The target is an acylphosphatase from Hyphomicrobiales, a member of a family of small enzymes that hydrolyse acyl phosphates. Its site runs from a helix, through the loop that follows, onto a neighbouring strand, and the binder is a nanobody (VHH).

Target sequence: MTLSRQSELRERLTILGDVNSASFVPWIRRHADKLGLSQDFFHVDAKRIELEVVGPVELIDMLEVGCLLGPIDVWVDEIQRRIVDAADTRCDTASDMMPFI

Starting nanobody: QVQLQESGGGLVQPGGSLRLSCAASGFTLRSRAMSWVRQAPGEGREWVSSIIGSNGIAYYADSVKGRFTIARDNVKNTLYLLMDSLKSDDTAVYYCARGAPKQIGRASWGQGTQVTVSS

Here is the predicted structure of the unmutated complex.
Amino acid sequence: MTLSRQSELRERLTILGDVNSASFVPWIRRHADKLGLSQDFFHVDAKRIELEVVGPVELIDMLEVGCLLGPIDVWVDEIQRRIVDAADTRCDTASDMMPFI
Amino acid sequence: QVQLQESGGGLVQPGGSLRLSCAASGFTLRSRAMSWVRQAPGEGREWVSSIIGSNGIAYYADSVKGRFTIARDNVKNTLYLLMDSLKSDDTAVYYCARGAPKQIGRASWGQGTQVTVSS
């Protein structure tokens, strides 16, 4: 039995602007959860939010668009993206192990 | 310093086409939200179109959908609005702005470029 998965990336997102809102981080979490992205926050202040997300690049793209559209009480100037690790790439899906036994 | 300069407006007959340009300096267009907004004489500002994020996803007001195209050139750092099938109702000053539609009031604006569709 063979599992097929999309390629996943780990990306560091730096969200810059006037982002001092008690509701913005929960808003980001809800949207990342809806997209099935894992998320870890590393920095949050009035001008900058940094998080890492893991998932397919297409879904990370959708999170970027959502954050740029954002709630009305923040102003998102720019989102910088940096790949931290390549997501797992399946070269040989049948052999990797898992218990299809 | 952040600056936006619109150009490319002019007088055109109904059914005609124009391309507006917005040169940006002091920031790069990539990985941002950018918008076109217009204001007809004696009226409020009307959002026209936005281009959003690294992949440049475009959104349009219903009044221009299918006739206008927003584009950006990240090498020239320039935003464009390609306008086809122009109507007299499109007569307005056109502005580019940093930000998504809900954020335009906080963003820098250009000085605008006049588009006049002759009747």
């Amino acid at each position: 039995m063979t599992l097929s998965r999309q390629s996943e990336l780990r990306e560091r997102l730096t969200i810059l602007g006037d982002v001092n809102s008690a509701s913005f981080v929960p808003w980001i979490r809800r949207h990342a959860d809806k997209l099935g992205l894992s998320q870890d926050f590393f920095h949050v202040d009035a001008k900058r939010i940094e998080l890492e997300v893991v998932g397919p690049v297409e879904l990370i793209d959708m999170l970027e668009v959502g954050c740029l559209l954002g709630p009305i009480d923040v102003w998102v100037d720019e989102i910088q993206r940096r790949i931290v690790d390549a997501a797992d790439t399946r070269c040989d899906t049948a052999s990797d192990m898992m218990p299809f036994i | 310093q952040v600056q936006l300069q619109e150009s490319g407006g002019g007088l055109v007959q109904p059914g005609g086409s124009l391309r507006l340009s917005c040169a940006a300096s002091g920031f790069t267009l990539r990985s941002r939200a950018m918008s076109w907004v217009r204001q007809a004489p004696g009226e409020g500002r009307e959002w026209v179109s936005s281009i959003i994020g690294s992949n440049g996803i475009a959104y349009y007001a219903d009044s221009v959908k299918g006739r206008f195209t927003i584009a950006r050139d990240n090498v020239k750092n320039t935003l464009y609005l390609l306008m086809d099938s122009l109507k007299s109702d499109d007569t307005a000053v056109y502005y580019c702005a940093r930000g998504a539609p809900k954020q335009i009031g906080r963003a820098s604006w250009g000085q605008g470029t006049q588009v006049t569709v002759s009747s």

All structures and binding effects described here are computed predictions, not measurements. Residues are numbered sequentially along each chain, not by an antibody scheme.

The target's helix offers hydrophobic Val65, Leu68 and Leu69 to the binder's Ile52, with the binder's Ala100 also resting on Leu69. On the same helix, acidic Glu64 and Asp61 hydrogen-bond to the binder's Ser54 and Asn55, respectively. The strand presents Trp75 and the acidic pair Asp77 and Glu78. Each round starts from the running best, initially the starting nanobody.

Round 1 makes p.Gln103Lys in CDR3, and modelling suggests better binding to the target. The glutamine lies against the target's Trp75 and hydrogen-bonds to the backbone of Val74. Lysine keeps these contacts, touches Ile72 and adds hydrogen bonds to the backbone of Leu69, Gly70 and Pro71. Backbone carbonyls at the end of a helix often lack partners, so a positive group on a flexible stalk probably suits this spot. Lys103 is carried forward.

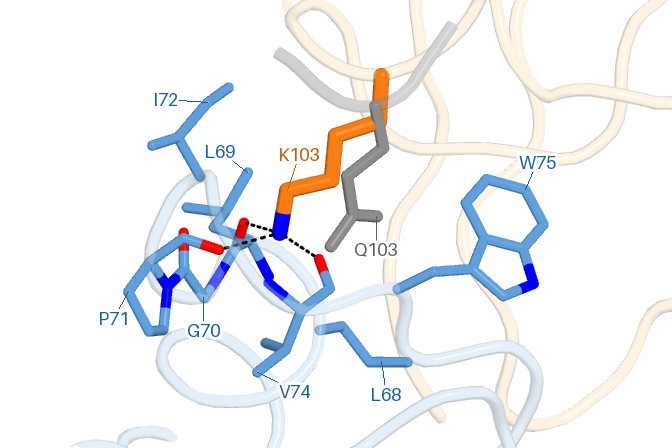
The change p.Gln103Lys, with the old side chain gray, the new one orange and target residues blue, including Leu69, Gly70, Pro71, Val74 and Trp75. The close-ups each come from a single predicted structure, whose polar contacts are dashed; only those that persist from model to model count as bonds in the text.

When it comes to p.Lys103Phe in round 2, predicted binding gets far worse. The ring settles against the target's Val74 and Trp75 but cannot donate any of lysine's hydrogen bonds. The binder's neighbouring Lys102 picks up a bond to the target's Gly70 backbone, apparently too little to compensate. Lys103 stays.

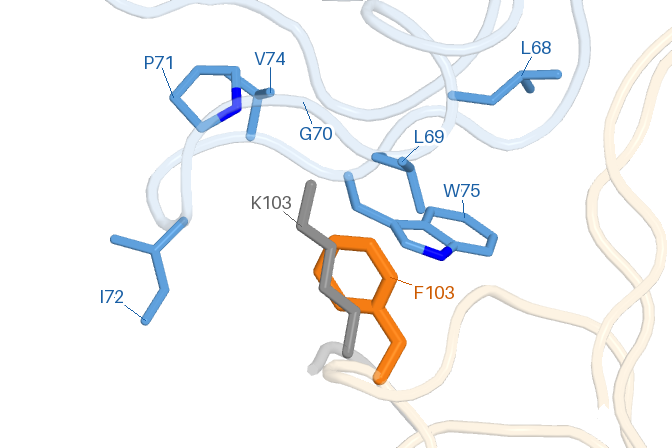
The change p.Lys103Phe beside target residues Leu69, Gly70, Pro71, Val74 and Trp75.

As for p.Arg32Ser in CDR1, round 3 predicts that the nanobody binds more tightly. Arginine lies along the target's Asp77 and Glu78, forming salt bridges with them, while serine keeps only the hydrogen bond to the Asp77 backbone. Elsewhere, the binder's Ser54 gains a hydrogen bond to the target's Arg81, and its Asn55 and Arg98 close in on Asp61 and Asp77, respectively. A smaller residue may let the whole interface seat better, outweighing the lost salt bridges. Ser32 is kept.

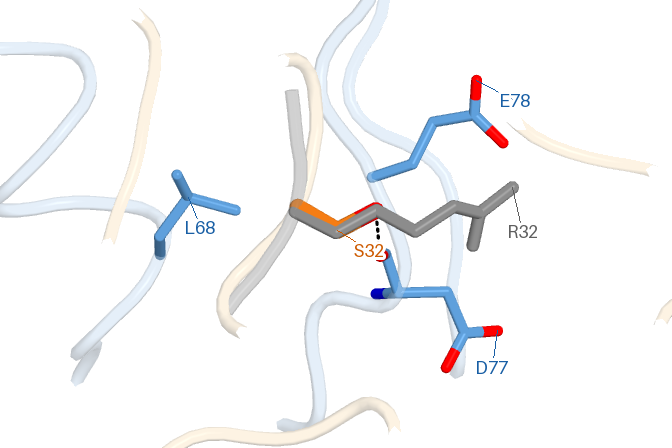
The change p.Arg32Ser with target residues Leu68, Asp77 and Glu78.

In comparison to the running best, the round 4 binder carrying p.Ser31Tyr shows a loss of predicted affinity. This CDR1 position bonds backbone to backbone with the target's Ile79, whichever of the two residues is present. The ring adds contact with the target's Glu78 and Gln80, but the binder's Arg98 loses its salt bridge to Asp77, which may cost more than the ring supplies. The change is dropped.

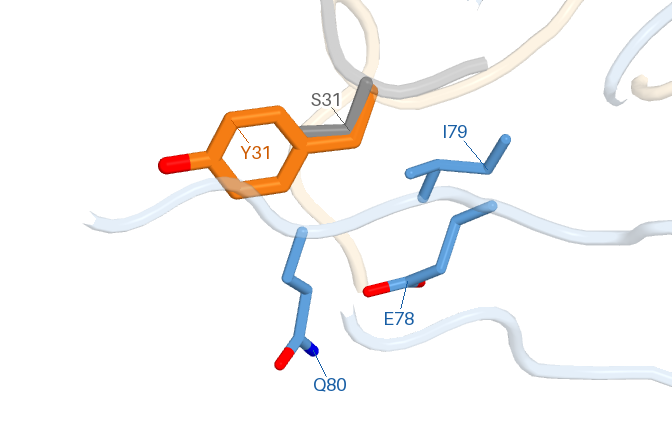
The change p.Ser31Tyr with target residues Glu78, Ile79 and Gln80.

Round 5 pairs p.Ser31Tyr with p.Lys103Leu, and modelling suggests much poorer binding. Tyr31 keeps the backbone bond to the target's Ile79 and touches Gln80, while the binder's Arg98 again loses its bridge to Asp77. Leu103 retains only the contact with the target's Trp75. The binder's Lys102 reaches Ile72 and the backbone of Leu69 and Val74 without rescuing the design. Both changes may contribute, and neither is kept.

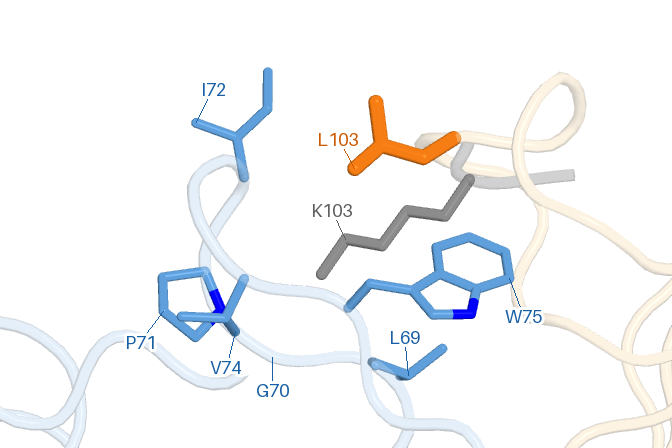
The change p.Lys103Leu near target residues Leu69, Ile72, Val74 and Trp75.

With p.Ser32His in round 6, computed binding gets far worse. Histidine presses against the target's Asp77 and Glu78 but gives up serine's hydrogen bond to the Asp77 backbone. The binder's Arg98 also loses its packing against Asp77 and a salt bridge to Glu78. The rigid ring plausibly crowds this acidic patch, and Ser32 remains.

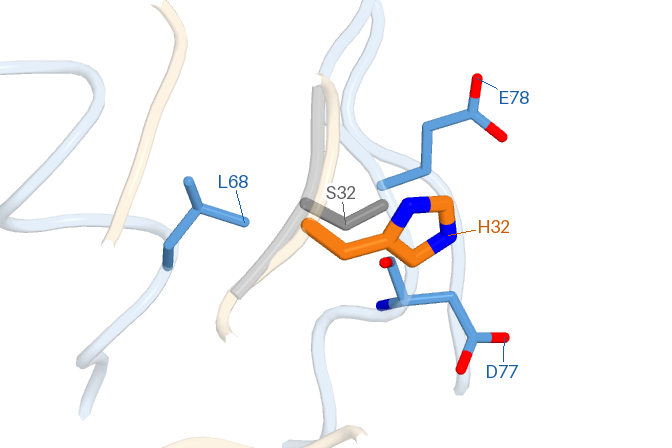
The change p.Ser32His beside target residues Leu68, Asp77 and Glu78.

Given p.Lys103Met in round 7, the nanobody is expected to bind more loosely. Methionine resembles lysine in shape and still lies on the target's Trp75, but it makes no hydrogen bonds to the backbone nearby. The binder's Lys102 takes over those to Leu69, Gly70 and Pro71, while its Arg98 loses the bridge to Asp77. Shape alone seems insufficient at position 103, and lysine stays.

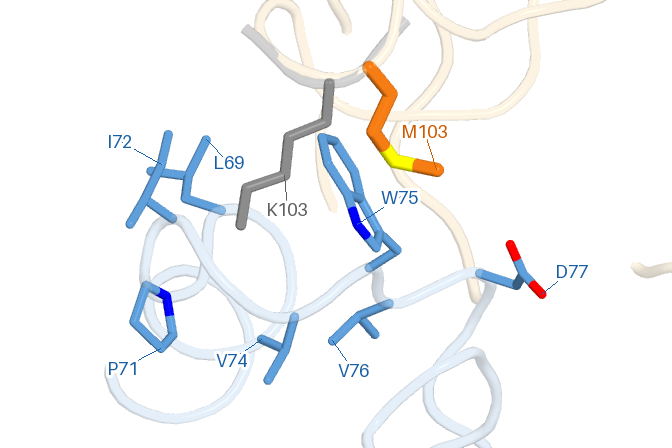
The change p.Lys103Met with target residues Leu69, Pro71, Val74, Trp75 and Asp77.

Compared with the running best, the round 8 binder carrying p.Lys103Thr shows a loss of modelled affinity. Threonine still touches the target's Trp75, but although polar, it is probably too short to reach lysine's backbone partners. The binder's Ser54 also loses its bond to the target's Arg81, and its Arg98 the bridge to Asp77. The change is discarded.

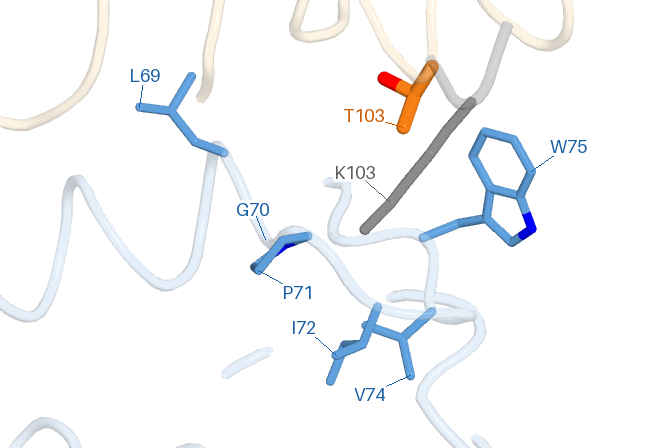
The change p.Lys103Thr near target residues Leu69, Gly70, Pro71, Val74 and Trp75.

Round 9 combines p.Ser31Arg in CDR1 with p.Ser54Arg in CDR2, and modelling suggests better binding. Arg31 preserves the backbone bond to the target's Ile79, adding a salt bridge to Glu78 and contact with Gln80. Arg54 keeps its backbone bond to the target's Glu64, but trades serine's side-chain bonds to Glu64 and Arg81 for packing against Arg81, a like charge. The chemistry looks more favourable at position 31, though this round alone cannot separate the two. Both are carried forward.

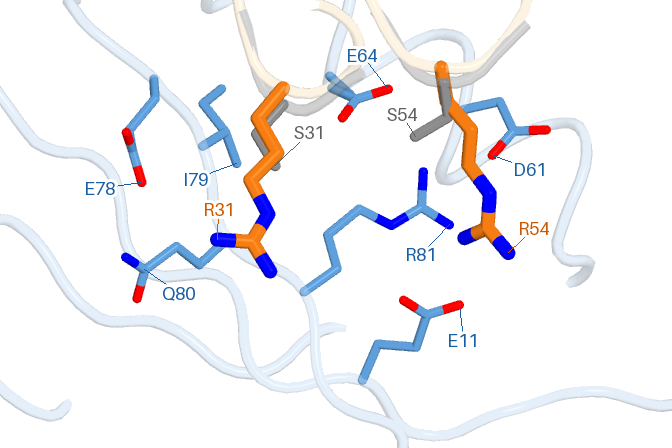
The changes p.Ser31Arg and p.Ser54Arg with target residues Glu64, Glu78, Ile79, Gln80 and Arg81.

When it comes to p.Lys102Asn in round 10, predicted binding stays about where it was. In the running best, this CDR3 lysine has no steady contact with the target, and asparagine only grazes Ile72. The binder's Arg54 gains packing and a salt bridge with the target's Glu64, plus a bond to the Ile79 backbone. The contacts do not explain why these gains bring no benefit. Lys102 is retained.

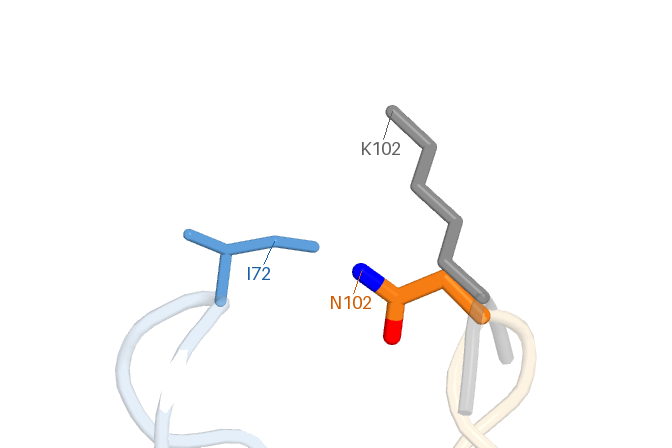
The change p.Lys102Asn beside target residue Ile72.

With p.Ile52Gln and p.Arg98Lys together in round 11, the nanobody is predicted to bind far more loosely. Beforehand, Ile52 in CDR2 covers the target's Val65, Leu68 and Leu69, and Arg98 in CDR3 lies against Asp77. The variant cannot be placed reliably on the target, so its contacts are unknown. A polar amide on a hydrophobic patch is a plausible cause, but so is losing arginine's broad, flat head. Both changes are dropped.

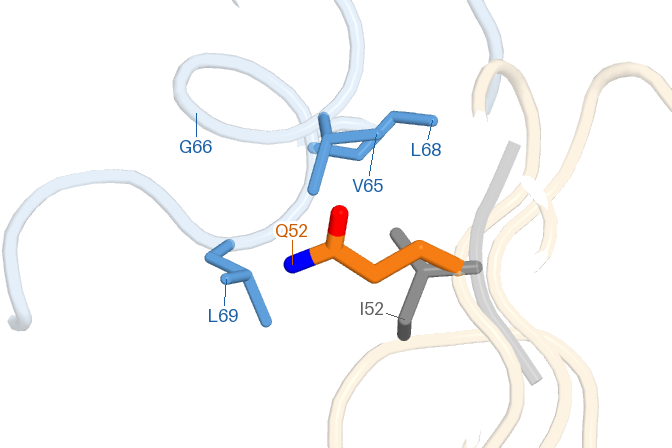
The change p.Ile52Gln, with the variant laid onto the earlier design's pose, near target residues Val65, Leu68 and Leu69.

In comparison to the running best, the round 12 binder carrying p.Arg54Ser and p.Lys103Gln shows a loss of computed affinity. Both changes restore starting residues. Ser54 leaves the target's Arg81 and regains a side-chain bond to Glu64. Gln103 holds on to the target's Val74 and Trp75 but loses Ile72 and the backbone of Leu69, Gly70 and Pro71. Round 1 makes position 103 the likelier cause, and neither change is kept.

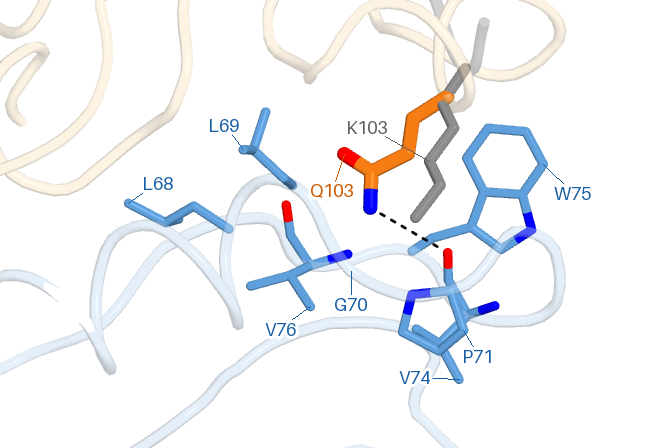
The change p.Lys103Gln with target residues Leu69, Gly70, Pro71, Val74 and Trp75.

Round 13 joins p.Ser32Tyr to p.Arg54Glu, and modelling suggests much poorer binding. No trustworthy pose emerges, so we cannot follow Ser32's bond to the target's Asp77 or Arg54's contacts with Glu64 and Arg81. Tyrosine may crowd the strand, as histidine seems to, and glutamate may be repelled by the target's Asp61 and Glu64. The effects cannot be separated, and the running best stands.

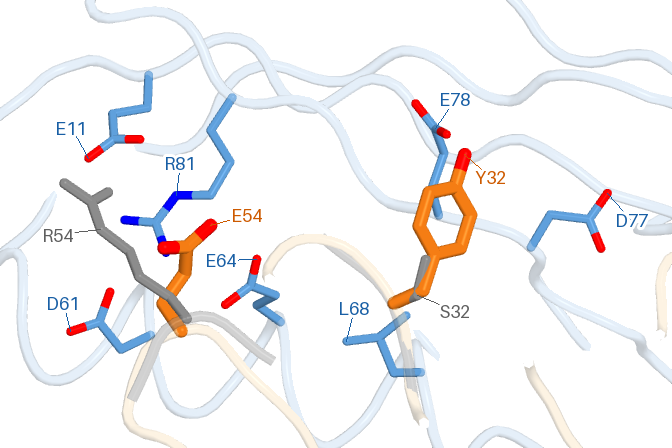
The changes p.Ser32Tyr and p.Arg54Glu, with the variant laid onto the earlier design's pose, near target residues Asp61, Glu64, Asp77, Glu78 and Arg81.

Now, with p.Arg54Ser alone in round 14, predicted binding stays roughly level. Serine gives up the packing and the like-charge approach to the target's Arg81 and adds a side-chain bond to Glu64, while the backbone bond to Glu64 persists. This helps us read earlier pairs: the gain in round 9 probably comes from Arg31, and the loss in round 12 from removing Lys103. Arg54 remains in place.

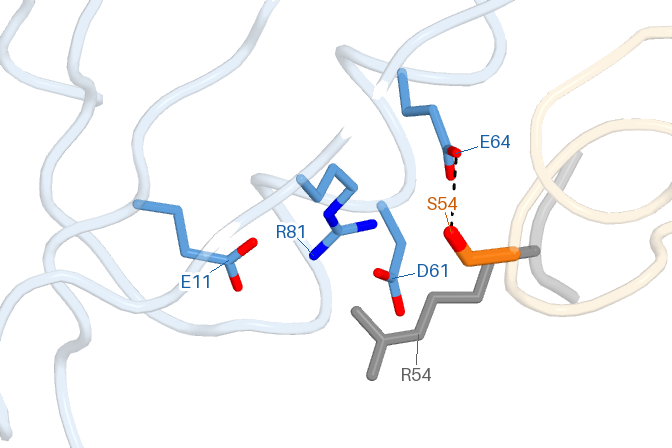
The change p.Arg54Ser among target residues Glu11, Asp61, Glu64 and Arg81.

As for p.Arg98Tyr in round 15, the nanobody is expected to bind far more loosely. Arginine sits against the target's Asp77, whereas the tyrosine variant has no dependable placement from which to read contacts. A reasonable inference is that a bulky neutral ring serves the acidic patch poorly in place of a flexible positive side chain. Arg98 stays.

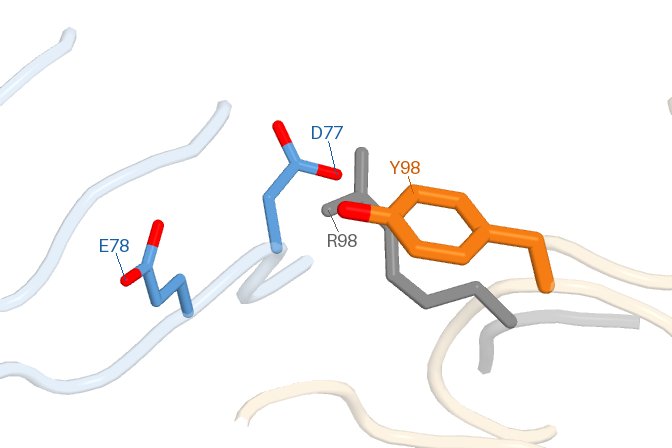
The change p.Arg98Tyr beside target residues Asp77 and Glu78.

Against the running best, the round 16 binder carrying p.Arg98His shows a loss of predicted affinity. Histidine keeps contact with the target's Asp77 and even bonds to its backbone, but the binder's Lys103 loses its bond to Gly70. Being shorter and mostly uncharged, histidine probably complements the acidic patch less well than arginine. The change is set aside.

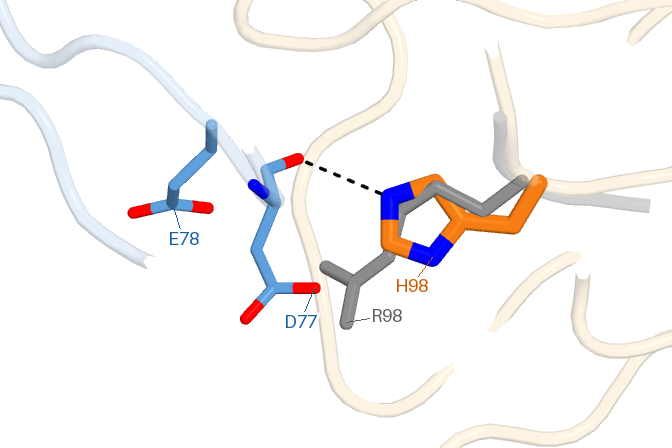
The change p.Arg98His beside target residues Asp77 and Glu78.

Round 17 makes p.Asn55Ala in CDR2, and modelling suggests better binding. Asparagine hydrogen-bonds to the target's Asp61, while alanine merely brushes Asp61 and Val65. The binder's Arg31 also loses its salt bridge to Glu78, so the contacts do not explain the gain. Perhaps asparagine's bond does not repay the cost of shedding water from the polar groups. Ala55 is kept.

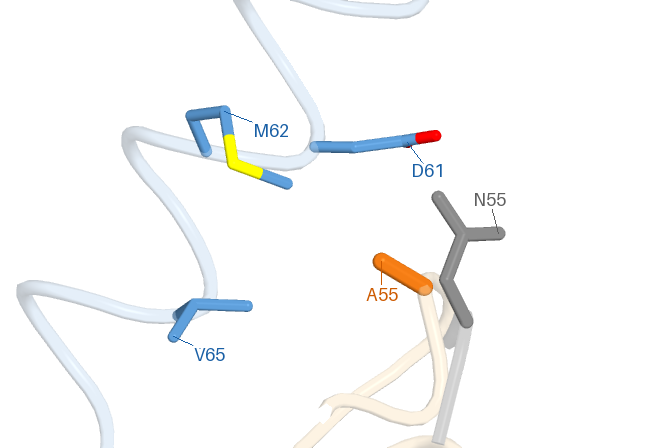
The change p.Asn55Ala with target residues Asp61, Met62 and Val65.

The best design overall carries p.Ser31Arg, p.Arg32Ser, p.Ser54Arg, p.Asn55Ala and p.Gln103Lys. It is predicted to bind far better than the starting nanobody, and its interface is modelled with confidence.

Final nanobody: QVQLQESGGGLVQPGGSLRLSCAASGFTLRRSAMSWVRQAPGEGREWVSSIIGRAGIAYYADSVKGRFTIARDNVKNTLYLLMDSLKSDDTAVYYCARGAPKKIGRASWGQGTQVTVSS

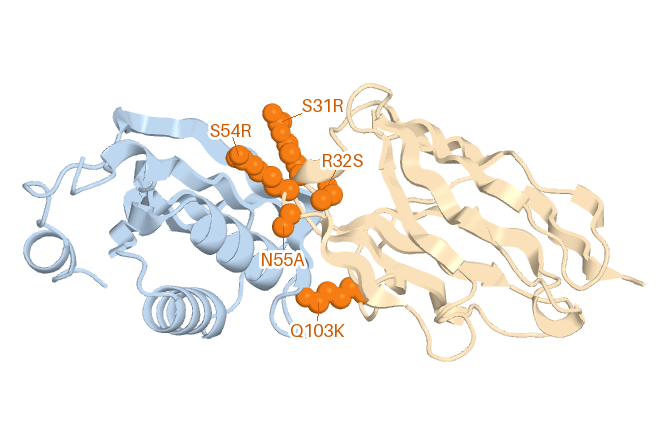
The whole final complex, with the target pale blue, the binder pale orange and the side chains that differ from the start as orange spheres.

What, then, does this target want from a binder? The predictions favor lysine at binder position 103, lying along the target's Trp75 and reaching the backbone where the helix turns into the loop. They favor arginine at 98, facing the target's Asp77 and Glu78, and a small hydrogen-bonding residue, serine, at 32 beside the same pair. Arginine is preferred at 31, where the backbone pairs with the target's Ile79, although its salt bridge is absent from the final model.

The binder's Ile52 and Ala100 cover the helix's hydrophobic face, and its Arg106 meets the target's Trp75 and Asp18, but none of these is tested alone. Position 54 accepts serine or arginine, 102 accepts lysine or asparagine, and 55 does better with alanine than with asparagine. The predictions argue against rings at 31, 32, 98 and 103, and against every neutral replacement tried for Lys103 or Arg98. Positive charge appears to help only where it fits, as the preference for serine over arginine at 32 illustrates.